A binder for this site on an endonuclease from Candidatus Magasanikbacteria had to cover exposed hydrophobic side chains on helices while accommodating the lysines, arginines and acidic residues around them. Burying the former is generally favorable, but burying a charge without a partner is costly.

Target sequence: MRGYLYLIRSYNCKRPYLGSCFDVEKRIKEHNCGKNKSTKGKGPWLLDKCWVFDDIVKARKAEYTIKKMKIKLSAEFIEKLVERPE

Starting nanobody (VHH): EVQLVESGGGLVQAGDSLRLSCTASGRIPSNYVMAWFRQAPGKEREFVSVIRWRSGSTDYADSVRGRFSISADSAKNTVYLQMNSLKPEDTAVYYCAVFEVTYNSSGNPDDLEAHWGQGTQVTVSS

A model of the two together, with the target as the first chain:
């Protein structure tokens, strides 16, 4: 079953949020309904970019690896990191 | 494992240029992404520029787009960051990084590993 890595942003928060899920649309609604401690009260959250993975385990590994770098998140960097090589 | 050495940092005045170099040695992956990050005191490490080694495809943070240019010399296993029109807010330790990326048959990433250099200081005075 496919999984997704996603980056969301809010005008009310300087920090974007990186996550992984099975359904990006549903997950963003959950963020905007206050179901995630890290994003609660800081919405509205909007999709910046998402990336498809063969399964959720691989998407969560990518999320973990990127978050462990402890860098300010950037769609430009993540895109170059995860997009298919030519 | 891969070893990364940054060089080219220094003290300059606003408006000046600098060129940073990052040389890779040791076990160099066949498919990888190289990037520059920077970290100012009290701030988190932020993306500056990235290049895909094989294709030469590049991208930049908005704050440096049009002023900084990333390039590579594969014969020397070296990536450069040309920094023009430097501003005091560019003051930071600049880190080179290599990201080893394994892709599956669908073209999606399967594994990611990161290797960081030691950093080089860039100071821009007004």
């Amino acid at each position: 079953m496919r999984g997704y890595l996603y980056l969301i942003r809010s005008y009310n928060c300087k920090r974007p949020y990186l996550g992984s899920c099975f359904d990006v649309e549903k997950r963003i609604k959950e963020h905007n309904c206050g179901k995630n401690k890290s994003t609660k009260g800081k919405g509205p959250w909007l999709l910046d970019k998402c990336w498809v993975f063969d399964d959720i385990v691989k998407a969560r590994k990518a999320e973990y690896t990127i978050k462990k770098m402890k860098i300010k998140l950037s769609a430009e960097f993540i895109e170059k990191l995860v997009e298919r090589p030519e | 494992e891969v070893q990364l050495v940054e060089s080219g940092g220094g003290l300059v005045q606003a408006g000046d240029s600098l060129r940073l170099s990052c040389t890779a040695s040791g076990r160099i992956p066949s498919n990888y992404v190289m990037a520059w990050f920077r970290q100012a005191p009290g701030k988190e490490r932020e993306f500056v520029s990235v290049i895909r080694w094989r294709s030469g495809s590049t991208d930049y943070a908005d704050s440096v787009r049009g002023r900084f240019s990333i390039s590579a010399d594969s014969a020397k296993n070296t990536v450069y960051l040309q920094m023009n029109s430097l501003k005091p807010e560019d003051t930071a330790v600049y880190y080179c990084a290599v990201f080893e990326v394994t892709y599956n048959s669908s073209g999606n990433p399967d594994d990611l590993e990161a290797h960081w250099g030691q950093g080089t200081q860039v100071t821009v005075s007004s």

All structures and binding outcomes here were computed, not measured. Residues were numbered sequentially along each chain, without an antibody scheme. Each mutant was built on and compared with the template, meaning the best design up to that point.

The first mutant changed R to N at position 52, in CDR2. The arginine had formed a salt bridge with target E83 and hydrogen bonds to the backbone of target K80 and E83. The mutant's predicted binding underperformed the template's. N52 only grazed those residues, probably because a short, neutral amide could replace neither the reach nor the charge.

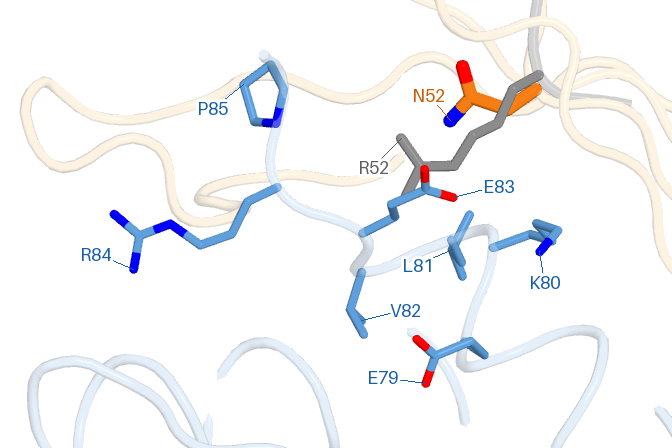
R to N at position 52 near target K80 and E83, with the old side chain gray, the new one orange and target residues blue. Only one of the repeated predictions is pictured each time, with dashes for its possible hydrogen bonds; the description keeps to bonds found in a majority of the models.

The next mutant combined R to K at position 52 with N to Y at position 108, in CDR3, where the asparagine had rested against target V52 and F53. Computed scoring placed it above the template, which it replaced. K52 kept the salt bridge to target E83, while Y108 lay against target F53 and hydrogen-bonded to target R84 and the V52 backbone. Retaining the charge while adding an aromatic ring plausibly helped, though this comparison could not divide the credit.

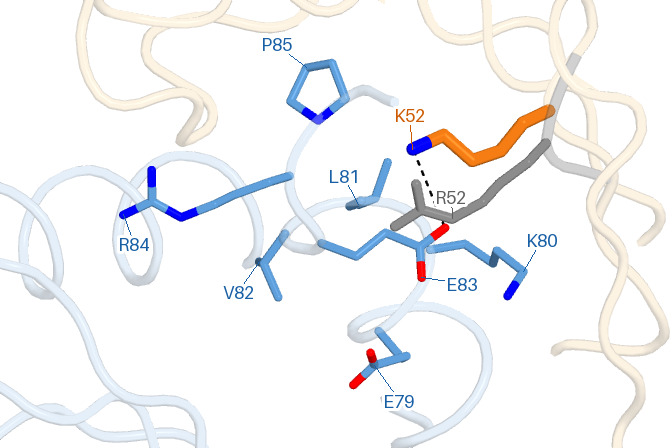
R to K at position 52, with target K80, E83 and their neighbors.

V to Y at position 50 replaced a CDR2 valine that touched target F77 and K80. It was predicted to reduce affinity. Y50 contacted only K80, the pose shifted, and binder F47 left target S74 and E76, suggesting that the ring was too large for the space.

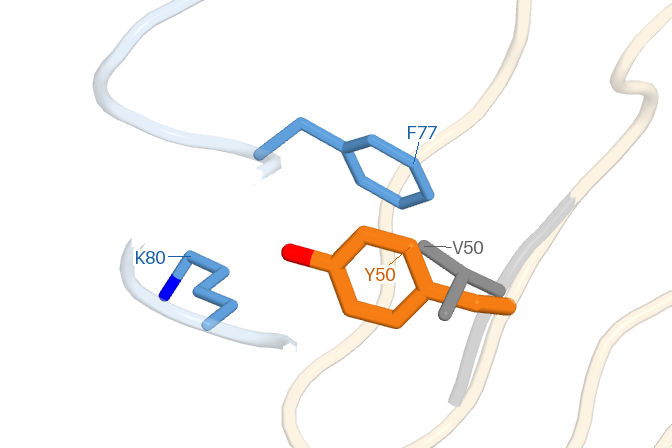
V to Y at position 50 beside target F77 and K80, with the old binder laid onto the new pose.

S to W at position 106 came with G to W at position 107. In CDR3, the serine had hydrogen-bonded to target D54, K58 and the R84 backbone, and the glycine had skimmed target V82 through P85. The modelled interaction lost a great deal of strength. The binder could not be placed reliably, so crowding by the adjacent indole rings was only a guess.

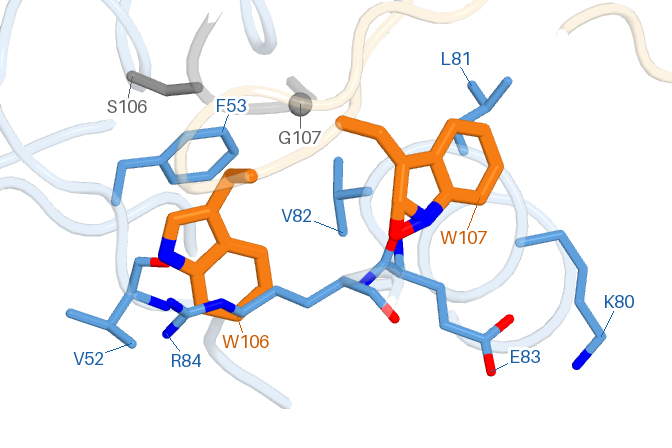
S to W at position 106 and G to W at position 107, with target V52, F53 and K80 through R84.

P to R at position 109 removed a CDR3 proline that sat against target V82. It yielded a looser predicted binder. R109 found no consistent partner, and binder Y108 lost its hydrogen bond to the target V52 backbone. The proline may have both covered V82 and braced the loop.

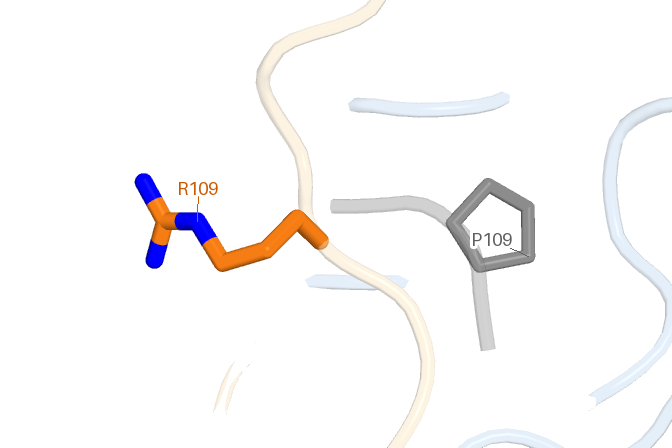
P to R at position 109, with the old binder laid onto the new pose and no target residue close enough to draw.

D to Y at position 59 altered a CDR2 aspartate lying against target E76 and K80. Predicted binding fell short of the template's. Y59 hydrogen-bonded to E76, but binder R65 lost its salt bridge to that glutamate and binder F47 lost contacts. The ring apparently disrupted more than it added.

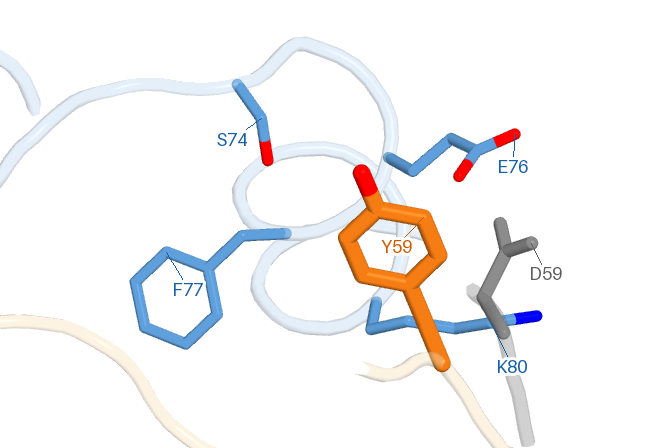
D to Y at position 59, with target S74, E76, F77 and K80.

G to T at position 107 put a side chain where the glycine had only brushed target V82 through P85. The mutant scored about level with the template in the prediction and was not kept. T107 met target R84, perhaps offsetting the hydrogen bonds that binder Y103 and Y108 lost to the target backbone.

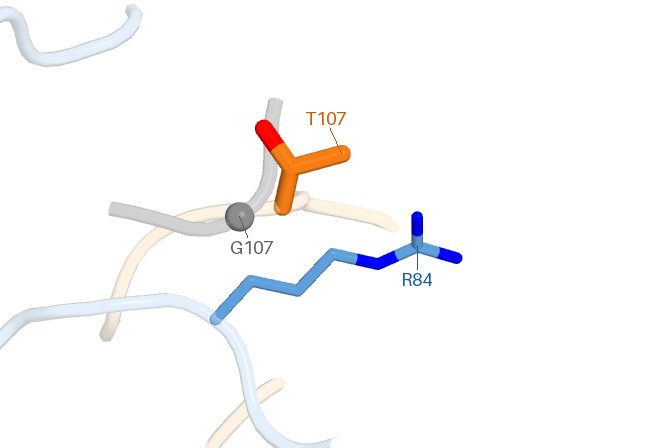
G to T at position 107 beside target R84, with the old binder laid onto the new pose.

D to Q at position 110 neutralized a CDR3 residue that had a salt bridge with target K61. It was predicted to roughly preserve affinity, and the template stayed. Q110 leaned on target K58 while binder D111 took over the bridge to K61, which likely compensated.

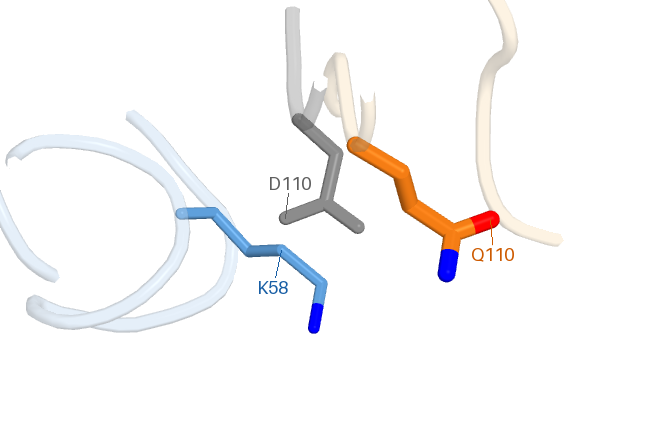
D to Q at position 110 beside target K58, with the old binder laid onto the new pose.

L to V at position 112 shortened a CDR3 side chain in contact with target T65 and M69. The modelled interaction gained strength, and this mutant became the template. V112 kept the same partners, while binder Y108 now hydrogen-bonded to target D54 and the binder D110 backbone to target T65. The smaller residue seemed to let CDR3 settle differently, although framework contacts with target K72 were lost.

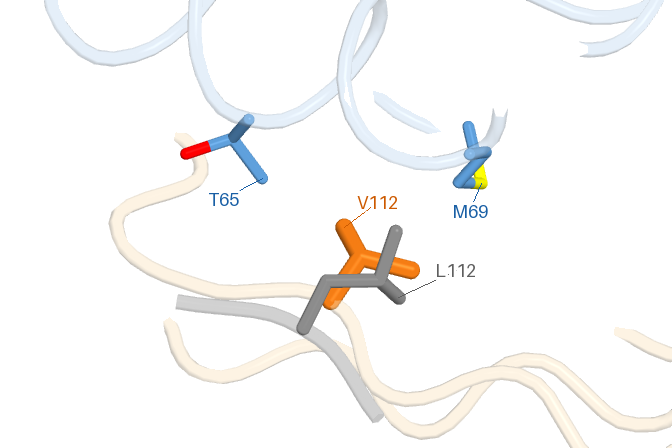
L to V at position 112, with target T65 and M69.

Y to N at position 108 was then paired with P to R at position 109. The tyrosine had touched target F53, D54 and K58, hydrogen-bonding to the D54 side chain and backbone, and the proline had touched target V82. The pair yielded a looser binder in the model. Neither new residue held a lasting contact, so this stretch of CDR3 appeared to lose its grip.

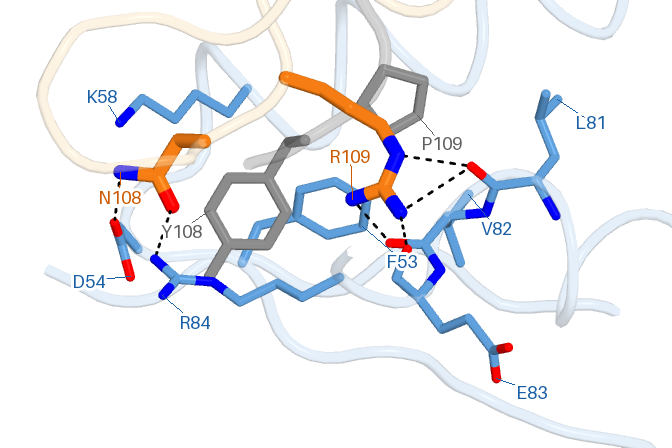
Y to N at position 108 and P to R at position 109, with target F53, D54, K58 and V82.

Another mutant joined R to S at position 54, where the CDR2 arginine had only grazed target E86, with Y to N at position 108, the residue bonded to target D54. Its predicted binding underperformed the template's. Binder S54 had no regular partner, and N108 retained only target F53. Position 108 gave up more contact and was the likelier cause, though the effects were not separated.

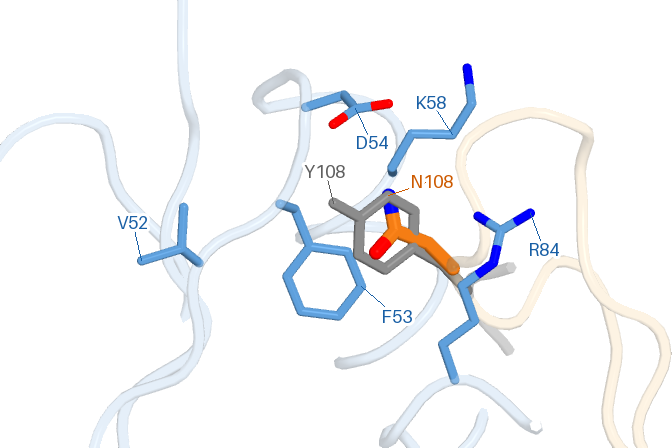
Y to N at position 108, with target V52, F53, D54, K58 and R84.

N to D at position 104 changed a CDR3 asparagine at the edge of contact with target K58. Computed scoring put it above the template, and it was carried forward. D104 formed a salt bridge with K58, while binder S106 lost its contact there. Adding a complementary charge with almost no change of shape probably explained the gain.

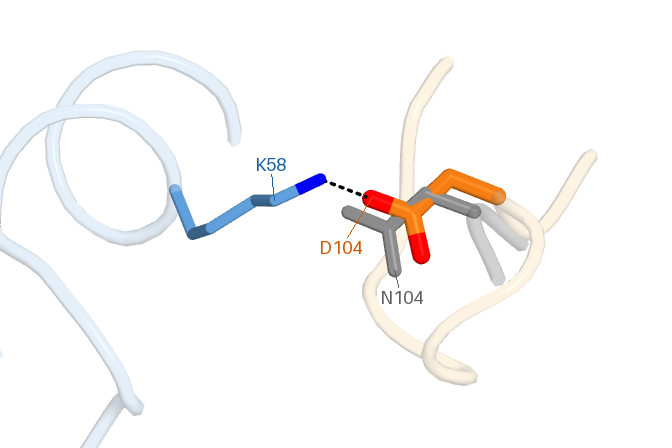
N to D at position 104, with target K58.

S to D at position 57 replaced a CDR2 serine hydrogen-bonded to target K80. Affinity was predicted to stay about the same, and the substitution was not adopted. D57 lost that bond and sat near the like charges of target E83 and E86. A new hydrogen bond from binder S55 to E86 may have balanced the cost.

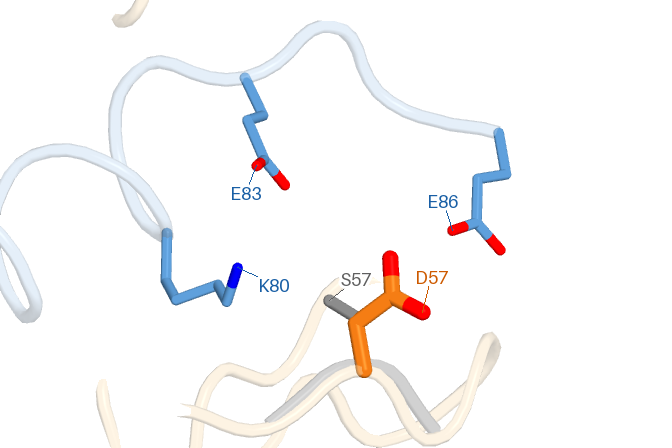
S to D at position 57, with target K80, E83 and E86.

Y to N at position 108 was also made alone, removing the ring that lay against target F53, D54 and K58. The modelled interaction weakened. N108 touched only F53, and binder Y103, D110 and D111 lost polar contacts too. With the substitution isolated, the tyrosine appeared to anchor the surrounding loop.

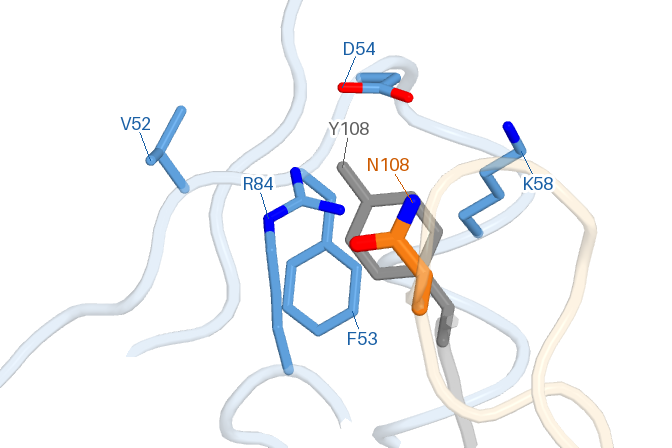
Y to N at position 108 as a single substitution, with target F53, D54 and K58.

S to A at position 57 accompanied D to G at position 110. The serine had hydrogen-bonded to target K80, and the aspartate's backbone to target T65. The result was a far looser predicted binder. A57 and G110 made only glancing contacts, and binder D111 lost its salt bridge to target K68. Each position had tolerated a polar replacement earlier, so a glycine loosening CDR3 was one possible cause, but neither substitution was tested alone.

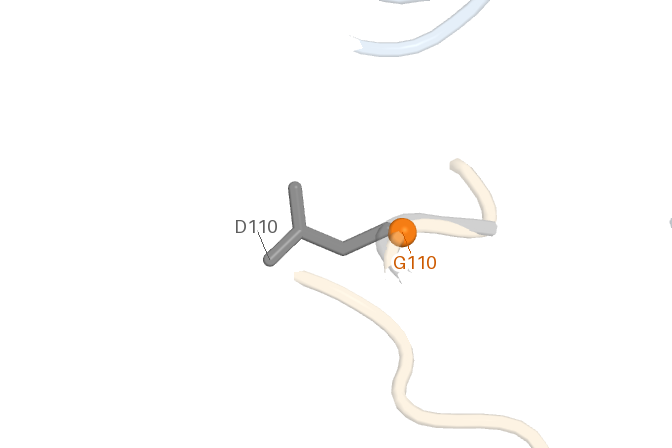
D to G at position 110, with the old binder laid onto the new pose and no target residue close enough to draw.

D to E at position 59, which touched target E76, was combined with Y to N at position 108, which spanned target F53, D54 and K58. Predicted binding fell far below the template's. N108 kept only a hydrogen bond to D54. E59 contacted target E76 and K80, and binder R65 lost its bridge to E76. Because the drop exceeded that for N108 alone, the longer acid probably added to the damage.

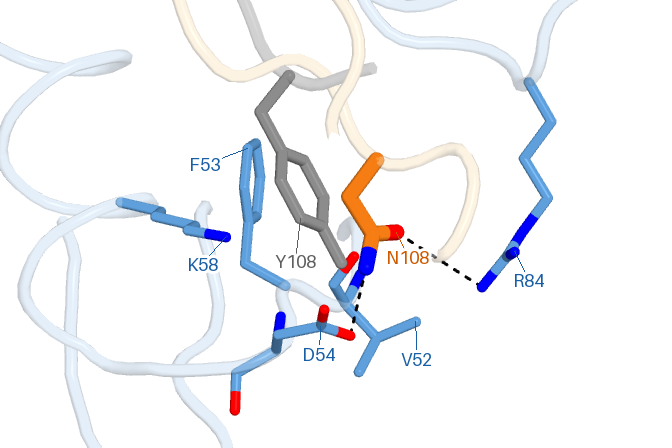
Y to N at position 108 in the mutant also carrying E59, with target F53, D54 and R84.

Y to F at position 108 removed only the hydroxyl from the residue hydrogen-bonded to target D54. The prediction placed it below the template. F108 still touched target V52, F53, D54 and R84 but made no hydrogen bonds, implying that the hydroxyl mattered beyond the ring's bulk.

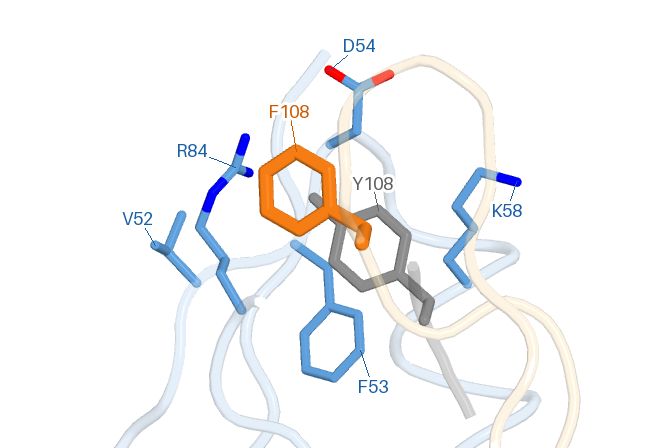
Y to F at position 108, with target V52, F53, D54 and R84.

V to T at position 50 was made with D to L at position 111. The valine had touched target K80, and the CDR3 aspartate had formed a salt bridge with target K68. The pair was predicted to reduce affinity greatly. T50 met target F77, and L111 lay against target A62, T65 and I66. Losing the salt bridge or placing a hydroxyl beside F77 could each have contributed.

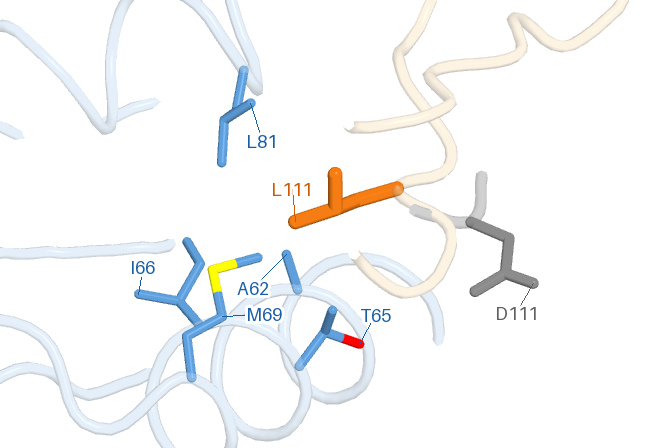
D to L at position 111 near target A62, T65 and I66, with the old binder laid onto the new pose.

The best design overall carried R to K at position 52, N to D at position 104, N to Y at position 108 and L to V at position 112. Its predicted binding was far better than the starting nanobody's, and its interface was modelled with confidence.

Final sequence: EVQLVESGGGLVQAGDSLRLSCTASGRIPSNYVMAWFRQAPGKEREFVSVIKWRSGSTDYADSVRGRFSISADSAKNTVYLQMNSLKPEDTAVYYCAVFEVTYDSSGYPDDVEAHWGQGTQVTVSS

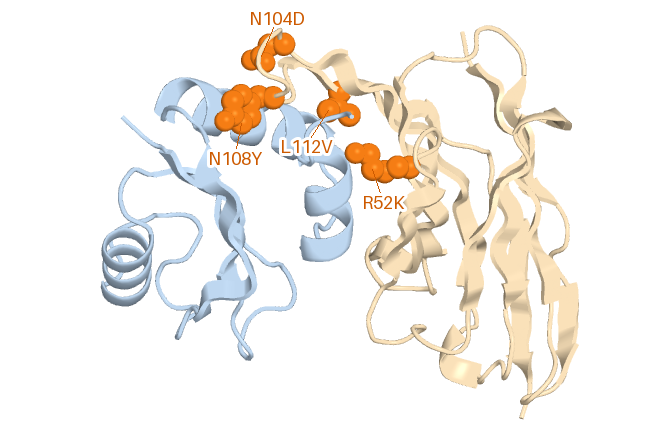
The final complex, with the target pale blue, the binder pale orange and side chains that differ from the start as orange spheres.

The predictions favored a hydrophobic center ringed by matched polar groups. Binder F37, F47, F99 and W116, never varied here, covered target M69, I71 and F77. Compact nonpolar residues suited binder positions 50, 109 and 112, with valine preferred to leucine against target T65 and M69. Position 108 called for tyrosine, its ring against target F53 and its hydroxyl available to target D54. Around the edge, the favored design set a long positive side chain at position 52 against target E83, and aspartates at 104 and 111 against target K58 and K68.

Binder positions 57, 107 and 110 each tolerated a modest polar substitution without predicted gain. The predictions disfavored tyrosine at 50 or 59, asparagine at 52, arginine at 109, and asparagine or phenylalanine at 108. The largest predicted losses came from paired substitutions, so tryptophans at 106 and 107, A57 with G110, E59 with N108, and T50 with L111 were combinations to avoid in the binder.